Q: The target is an ATPase F1/V1/A1 complex alpha/beta subunit N-terminal domain-containing protein from an Armatimonadota bacterium, possibly one domain of it. Target sequence: MVVGKIWRISGPLVIAENMKGAQVYEVVEVGDEALIGEIIGLEGDRAIIQVYEDTGGLTVGEKVVGTGKPLLPY
The binder is a nanobody of 116 residues. Starting sequence: QVQLVESGGGLVRTGGSLRLSCAASGSLFGHVVWKWYRQAPGLQREWIATIRPDVPPSYASSVEGRFTGSRENEETVYLYLNNLEPEDTAVYYCEVPMVLVLQSYWGQGTQVTVSS

Backbone model:
Amino acid sequence: MVVGKIWRISGPLVIAENMKGAQVYEVVEVGDEALIGEIIGLEGDRAIIQVYEDTGGLTVGEKVVGTGKPLLPY
Amino acid sequence: QVQLVESGGGLVRTGGSLRLSCAASGSLFGHVVWKWYRQAPGLQREWIATIRPDVPPSYASSVEGRFTGSRENEETVYLYLNNLEPEDTAVYYCEVPMVLVLQSYWGQGTQVTVSS
């Protein structure tokens, strides 16, 4: 189980750090609320996440929890 | 098909306590996330708690320390409301997100009313 934290928030995009072992297309739970997001890119230990719910309540440092599964199986 | 039913709401005085439950009428499999929200009249729905496996429950700052979430079993969660204040008056809803379909199951809500 990958547990990272929010590093940057830019509208519906969230960049999380400490995401080693996460995979592109992996569904993630973003923030303490556990908003649904999807990893769309990886760079080092950081993940670029498209969040599918309103991000207005998120702050930097909140948890990001990897689910290990994609939204749509390929 | 899963239906969620909240229960346990009621009328209590300031300082009182209630236990809310959310029960699923169907099978939930795997990593299931349970979320609690509330909505006071004329206000937007507010997230208050998230209960999920393998991670401690999380809470909105407005309720942290007073509310406690727990999972009873695979189909039922509780929300313990302590030291209630009139500002906690709202309809309380549970949600289970269904990630594969990008939709959620929601209950119909249970009313909590806190009197002075």
Where do the two meet?

A: Residues are numbered sequentially along each chain. The target's site mixes charged and oily surface: E29, E33 and K63 lie near V27, A34, I36 and V65, with L71, L72 and Y74 toward the end of the chain. In the starting design, CDR1 residues H31 and K35 hydrogen-bond to target E29 and to the backbone of target E33 and A34. In CDR2, R52 forms a salt bridge with E29. In CDR3, V99 packs against V27 and I36, and L102 against L71. All binding effects discussed here are computed from structural models, as are the structures; none has been measured.

Q: Take the CDR2 substitution R52F, made on the starting design. What does it do?

A: Predicted affinity is essentially unchanged, so the starting design remains the running best. R52 pairs its positive charge with target E29. F52 gives that up and packs on target A34, K63 and V65 instead. Nearby, K35 and Y37 lose some contacts with E33 and A34. A plausible reading is that new hydrophobic contact offsets the lost charge pairing.

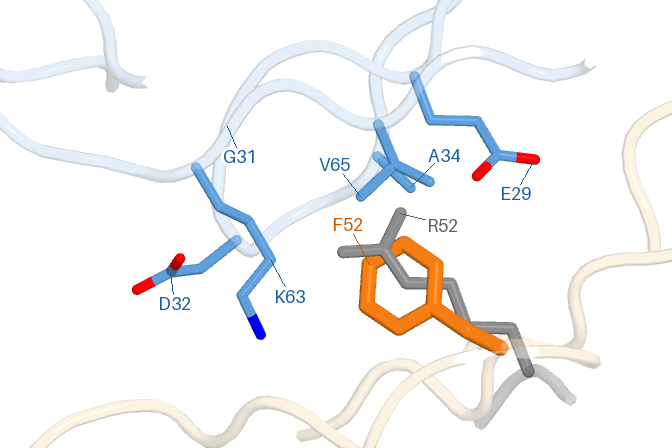
R52F beside target residues E29, A34, K63 and V65, with the old side chain gray, the new one orange and the target blue. Here and below, any dashes link polar atoms that lie close in one sampled model; a bond that most other predictions lack is treated as absent in the text.

Q: Next, three substitutions together on the starting design: P53A and D54E in CDR2, and V101I in CDR3.

A: This design is a better predicted binder and becomes the running best. Position 53 touches nothing on the target before or after, and E54 keeps D54's packing on M1. V101 has no steady contact, whereas I101 packs on target L72. Also in CDR3, L100 gains contact with V27 and K69. The larger hydrophobic side chain at 101 may contribute, but the three changes are not separated.

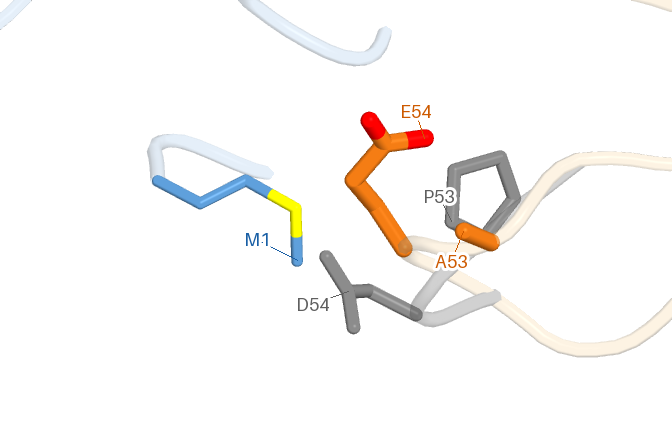
P53A and D54E, with target residue M1.

Q: What about L100G in CDR3, on the running best?

A: The modelled interaction gets much weaker, and the running best stands. L100 packs on target V27, T67, K69 and L72, and its backbone hydrogen-bonds with the backbone of L72. With G100 the model finds no dependable placement, so there are no new contacts to read. Glycine has no side chain to fill this partly oily patch, which is the likely reason.

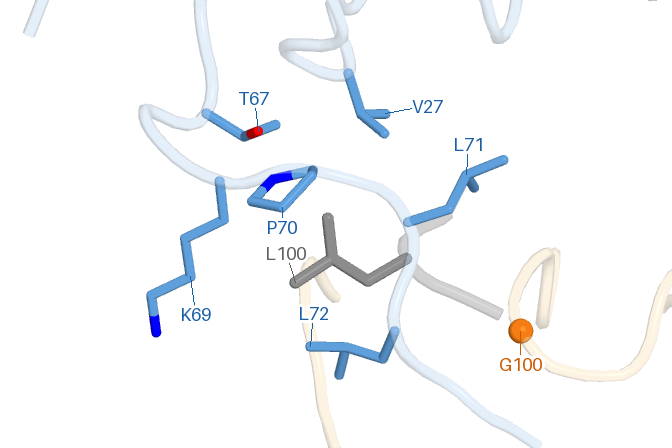
L100G laid onto the earlier design's pose, with target residues V27, T67, K69, L71 and L72.

Q: Now S58T in CDR2 with L100F and I101R in CDR3.

A: The combination is predicted to impair binding severely, so it is not kept. T58 retains the hydrogen bond to the backbone of target D32 but loses S58's packing there. F100 reaches only L72, and R101 loses I101's contact with that same residue. L102 also leaves I36 and L71, while K35 forms a salt bridge with target E53. Putting a charge at 101, where a hydrophobic side chain met a leucine, may hurt, but no single change can be blamed.

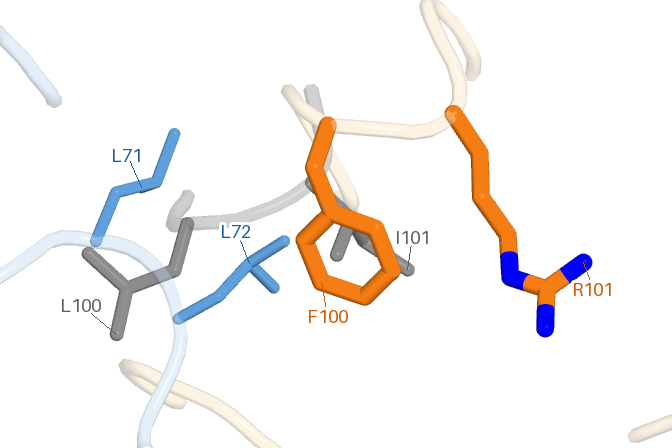
L100F and I101R, with the old binder laid onto the new pose and target residues L71 and L72.

Q: And H31D in CDR1, E54Q in CDR2 and V99I in CDR3, together?

A: Predicted affinity falls, and the running best is unchanged. H31 hydrogen-bonds to target E29 and packs on E29 and T67; D31 has no steady contact. Q54 still packs on M1, and I99 keeps V27 and I36 while adding E29. The loss at 31 is a reasonable suspect, since aspartate and E29 are both negative, though the trio is untested apart.

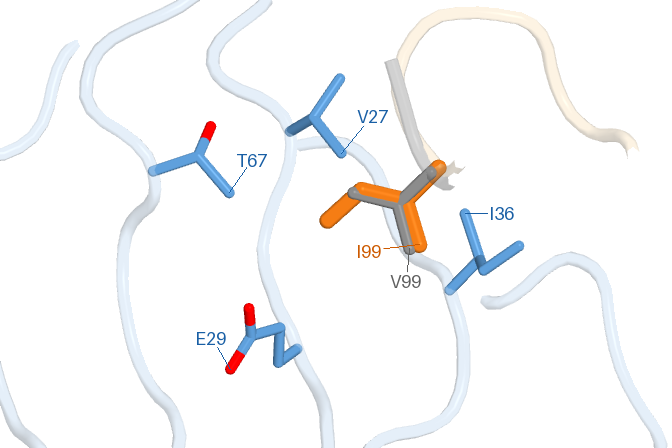
V99I, with target residues V27, E29, I36 and T67.

Q: H31D again, this time with V55G in CDR2 and I101T in CDR3?

A: This is a far poorer predicted binder, and it is set aside. Here D31 does find a partner, a salt bridge with target K69. Elsewhere contact thins: G55 loses V55's light touch on V65, T101 no longer reaches L72, and L100 lets go of V27 and K69. Less hydrophobic surface at 55 and 101 may outweigh the new charge pair, but the three effects remain entangled.

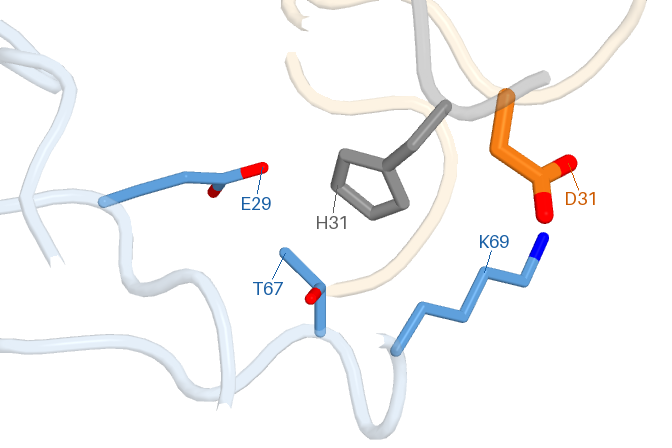
H31D, with target residues E29, T67 and K69.

Q: Consider K35N in CDR1, V55I in CDR2 and L102H in CDR3.

A: Together they are expected to hurt badly, and the running best holds. K35 hydrogen-bonds to the backbone of target E33 and packs on that residue, while L102 packs on target I36, Y52 and L71. The new design settles into no reliable pose, so its contacts cannot be compared. One possible factor is histidine's greater polarity among the hydrophobic neighbors of 102; the model does not separate it from the other two changes.

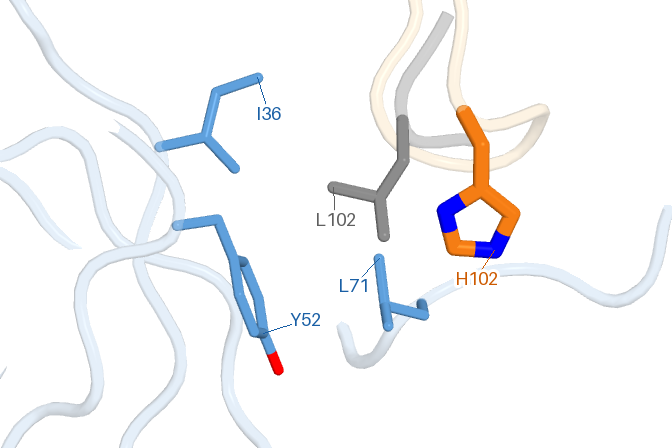
L102H laid onto the earlier design's pose, with target residues I36, Y52 and L71.

Q: What happens with K35S alone?

A: The modelled interaction weakens drastically, and the substitution is dropped. K35 supplies the hydrogen bond to the backbone of E33 and the packing beside it. S35 leaves the complex without a trustworthy placement. Serine is short and uncharged, so it probably cannot replace lysine's reach and positive charge near the acidic E33.

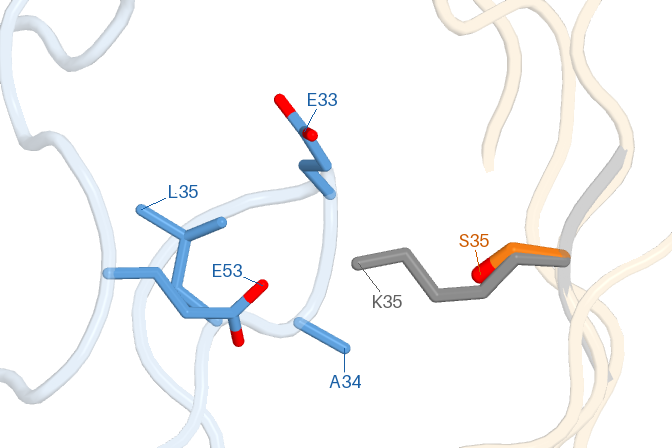
K35S laid onto the earlier design's pose, with target residues E33, A34, L35 and E53.

Q: Next, E54L in CDR2 with L100W and I101W in CDR3.

A: Binding is predicted to be impaired, and the running best stays. L54 loses E54's contact with M1. W100 packs on target L71 and L72 but gives up V27, T67 and K69, and W101 makes no steady contact at all. K35 exchanges its hydrogen bond at E33 for a salt bridge with E53. Tryptophan's bulk may fit poorly in this loop, though which change matters most is unresolved.

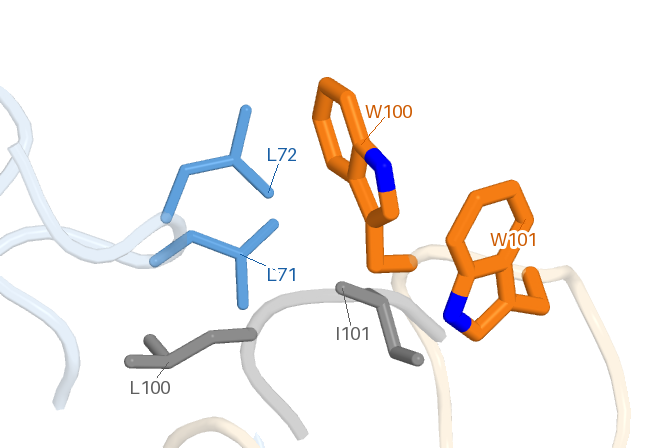
L100W and I101W, with the old binder laid onto the new pose and target residues L71 and L72.

Q: L102I looks mild. Is it?

A: No: predicted affinity falls, and this CDR3 substitution is not carried forward. L102 packs on target I36, Y52 and L71, but I102 touches nothing steadily. The whole pose shifts, with K35 moving from the E33 backbone to E53 and E54 losing M1. Both side chains are hydrophobic and equal in size, so their different branching is the likeliest cause.

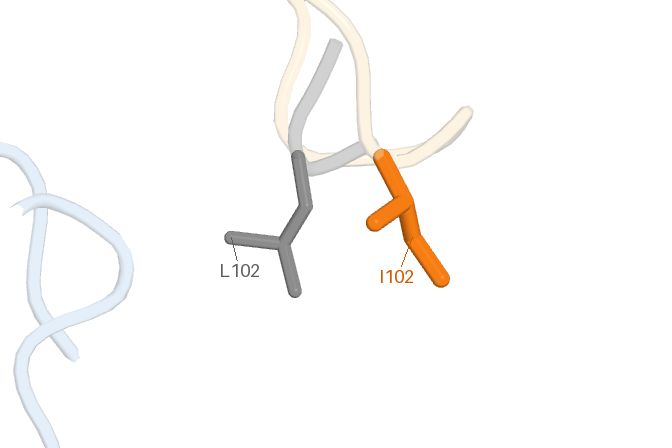
L102I, with the old binder laid onto the new pose and no target residue close enough to be drawn.

Q: And the same kind of exchange one step earlier in CDR3, L100I?

A: It gives a poorer predicted binder, leaving the running best in place. I100 packs on target L71 and L72, but L100's contacts with V27, T67 and K69 disappear, as does the backbone hydrogen bond with L72. E54 and I101 lose their contacts too. Again the side chain's shape, rather than its oiliness, seems to matter.

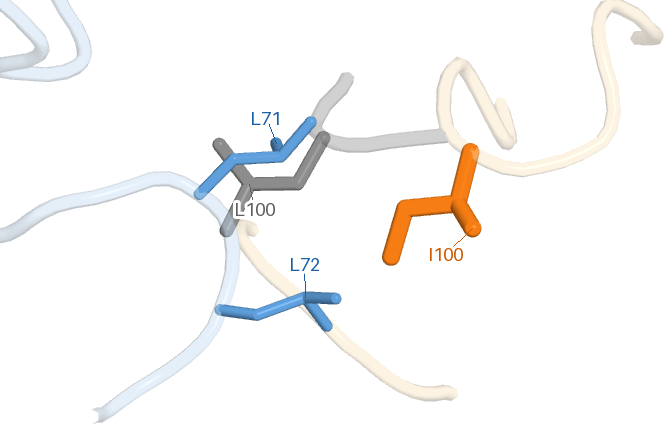
L100I, with the old binder laid onto the new pose and target residues L71 and L72.

Q: Back in CDR1, what does K35Y do?

A: It is predicted to impair binding severely, so K35 is retained. The lysine's hydrogen bond to the E33 backbone and its packing on E33 have no readable replacement, because the model cannot place the Y35 design with confidence. Tyrosine is large but uncharged, which suggests that size alone does not suit this acidic spot.

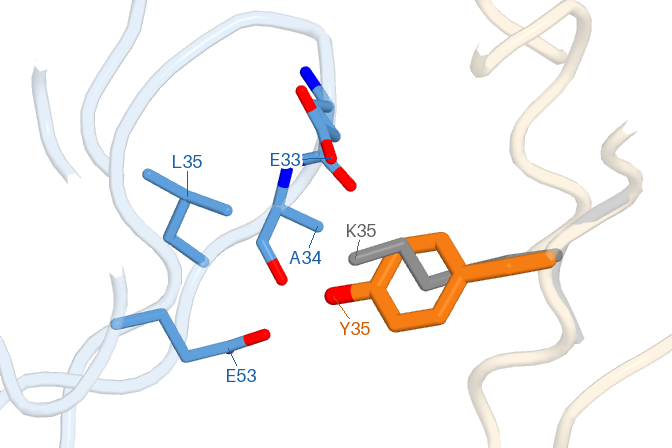
K35Y laid onto the earlier design's pose, with target residues E33, A34, L35 and E53.

Q: Now Q103I, near the end of CDR3.

A: The modelled interaction gets stronger, and this design becomes the running best. Q103 has no steady contact with the target, while I103 packs on Y74. The substitution stands alone, so the gain belongs to it. A hydrophobic side chain is probably a better neighbor than a polar one for the aromatic ring of Y74.

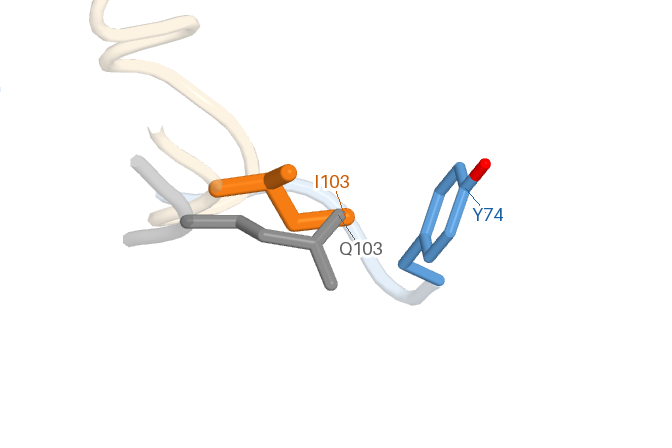
Q103I, with target residue Y74.

Q: P97V, at the start of the same loop?

A: Predicted affinity rises again, and P97V joins the running best. P97 makes no steady contact; V97 only grazes target I36. K35 regains a hydrogen bond to the backbone of A34 and packs on that residue, though it no longer packs on E33, and H31 stops packing on E29. The direct contact is so slight that the contacts do not fully explain the gain.

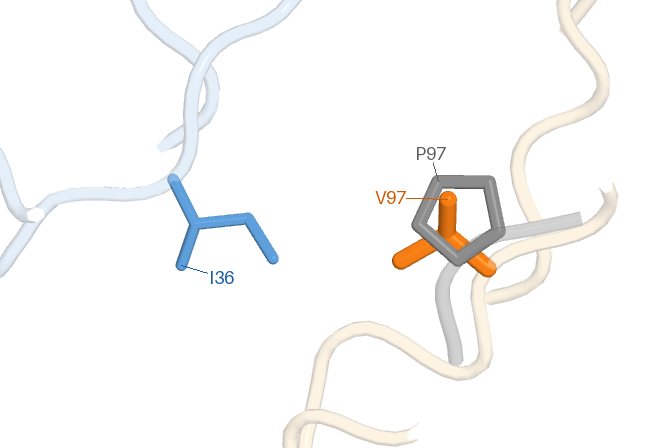
P97V, with target residue I36.

Q: V55Q and S58G in CDR2, with I101V in CDR3?

A: These leave predicted binding about level, so the running best is kept. Q55 still packs on target V65, and V101 still packs on Y74, as I101 does in the running best. G58 loses S58's hydrogen bond to the D32 backbone and most of its contact there. Two of the three contacts survive, which may be why little changes, although opposing effects could also cancel.

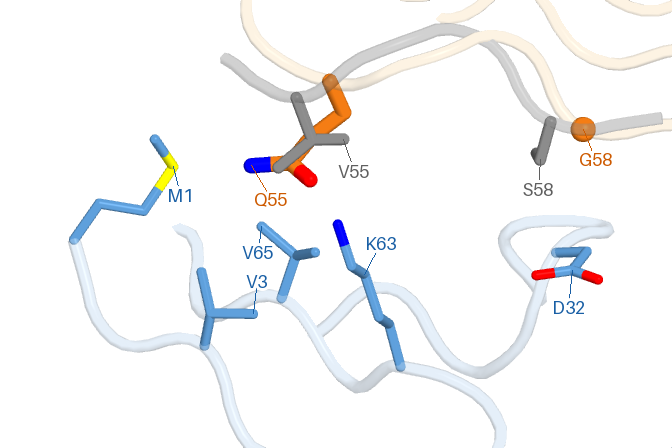
V55Q and S58G, with target residues M1, V3, D32, K63 and V65.

Q: T50V in CDR2, with I101L and L102R in CDR3?

A: There is no meaningful predicted change, and the running best stands. V50 loses T50's hydrogen bond to the E33 backbone but packs on E33 and A34. L101 moves from Y74 to L72. R102 still packs on I36 and L71 and adds Y52, perhaps through the long nonpolar part of its side chain. F29 and I103 both lose Y74, so gains and losses may balance.

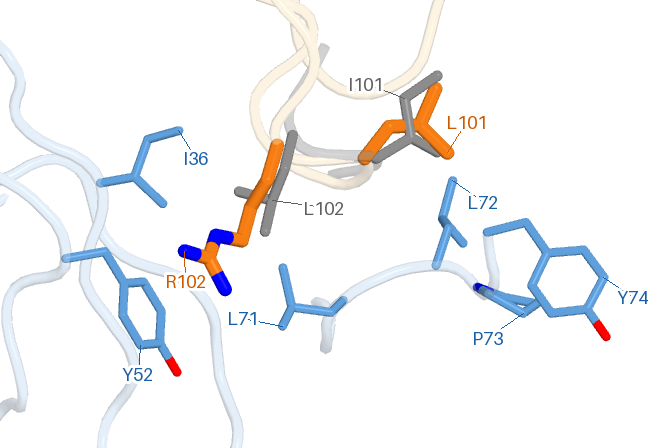
I101L and L102R, with target residues I36, Y52, L71, L72 and Y74.

Q: R52I and S58F in CDR2, with L100F in CDR3?

A: This combination is expected to hurt binding a great deal, and it is rejected. At stake are R52's salt bridge with target E29, S58's hydrogen bond to the D32 backbone, and L100's broad packing on V27, T67, K69 and L72. No pose is reliable enough to show what replaces them. Isoleucine cannot pair with E29's charge, which may contribute, but the individual shares are unknown.

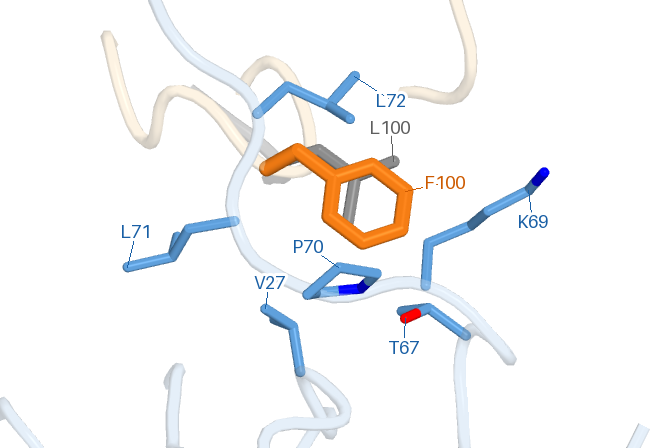
L100F laid onto the earlier design's pose, with target residues V27, T67, K69, L71 and L72.

Q: And H31S in CDR1?

A: Predicted affinity holds steady, so H31 stays in the running best. In this background H31 only packs on target T67, and S31 loses that contact. F29 moves from Y74 to L72, and L102 adds Y52. Since H31 contributes only modest contact here, its loss may be easily absorbed.

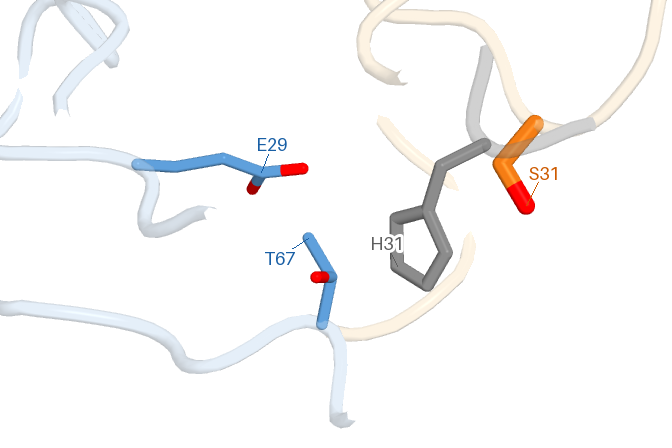
H31S, with target residues E29 and T67.

Q: Which design is the overall best, and how does it compare with the start?

A: It is the running best carrying P53A, D54E, P97V, V101I and Q103I, a far better predicted binder than the starting design. Its modelled interface is confident. Final sequence: QVQLVESGGGLVRTGGSLRLSCAASGSLFGHVVWKWYRQAPGLQREWIATIRAEVPPSYASSVEGRFTGSRENEETVYLYLNNLEPEDTAVYYCEVVMVLILISYWGQGTQVTVSS

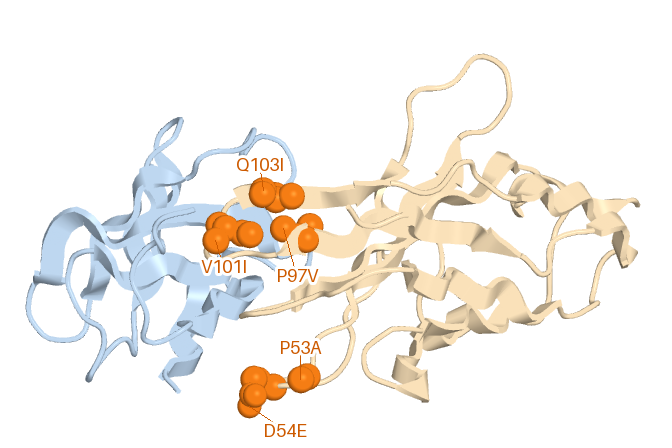
The whole final complex, target pale blue and binder pale orange, with the side chains that differ from the start as orange spheres.

Q: What, then, does this target want from a binder?

A: The predictions favor a lysine at 35, reaching the backbone of target E33 and A34: serine and tyrosine each fail there alone. They favor leucine at 100, against V27, T67, K69 and L72. Glycine and isoleucine are each worse alone, and designs with phenylalanine or tryptophan also do worse, though always alongside other changes.

Leucine also suits 102, near I36 and L71. Isoleucine is worse alone, yet arginine is tolerated within one combination, so a hydrophobic residue is not strictly required. Toward Y74, isoleucine at 103 is a clear predicted gain over glutamine. Valine at 97 helps too, for reasons the contacts leave partly open. At 101, isoleucine, valine and leucine all appear in designs that hold or gain, while arginine, threonine and tryptophan appear only in losing combinations.

Other positions are less settled. R52 pairs with E29, but phenylalanine matches it in the starting design. H31 can become serine without predicted loss, whereas aspartate appears only in weaker designs. S58 and T50 hydrogen-bond to the target's backbone, yet combinations lacking one of those bonds can break even. The predictions therefore favor keeping K35 and L100, building hydrophobic contact toward L72 and Y74, and avoiding even leucine-to-isoleucine swaps at 100 and 102.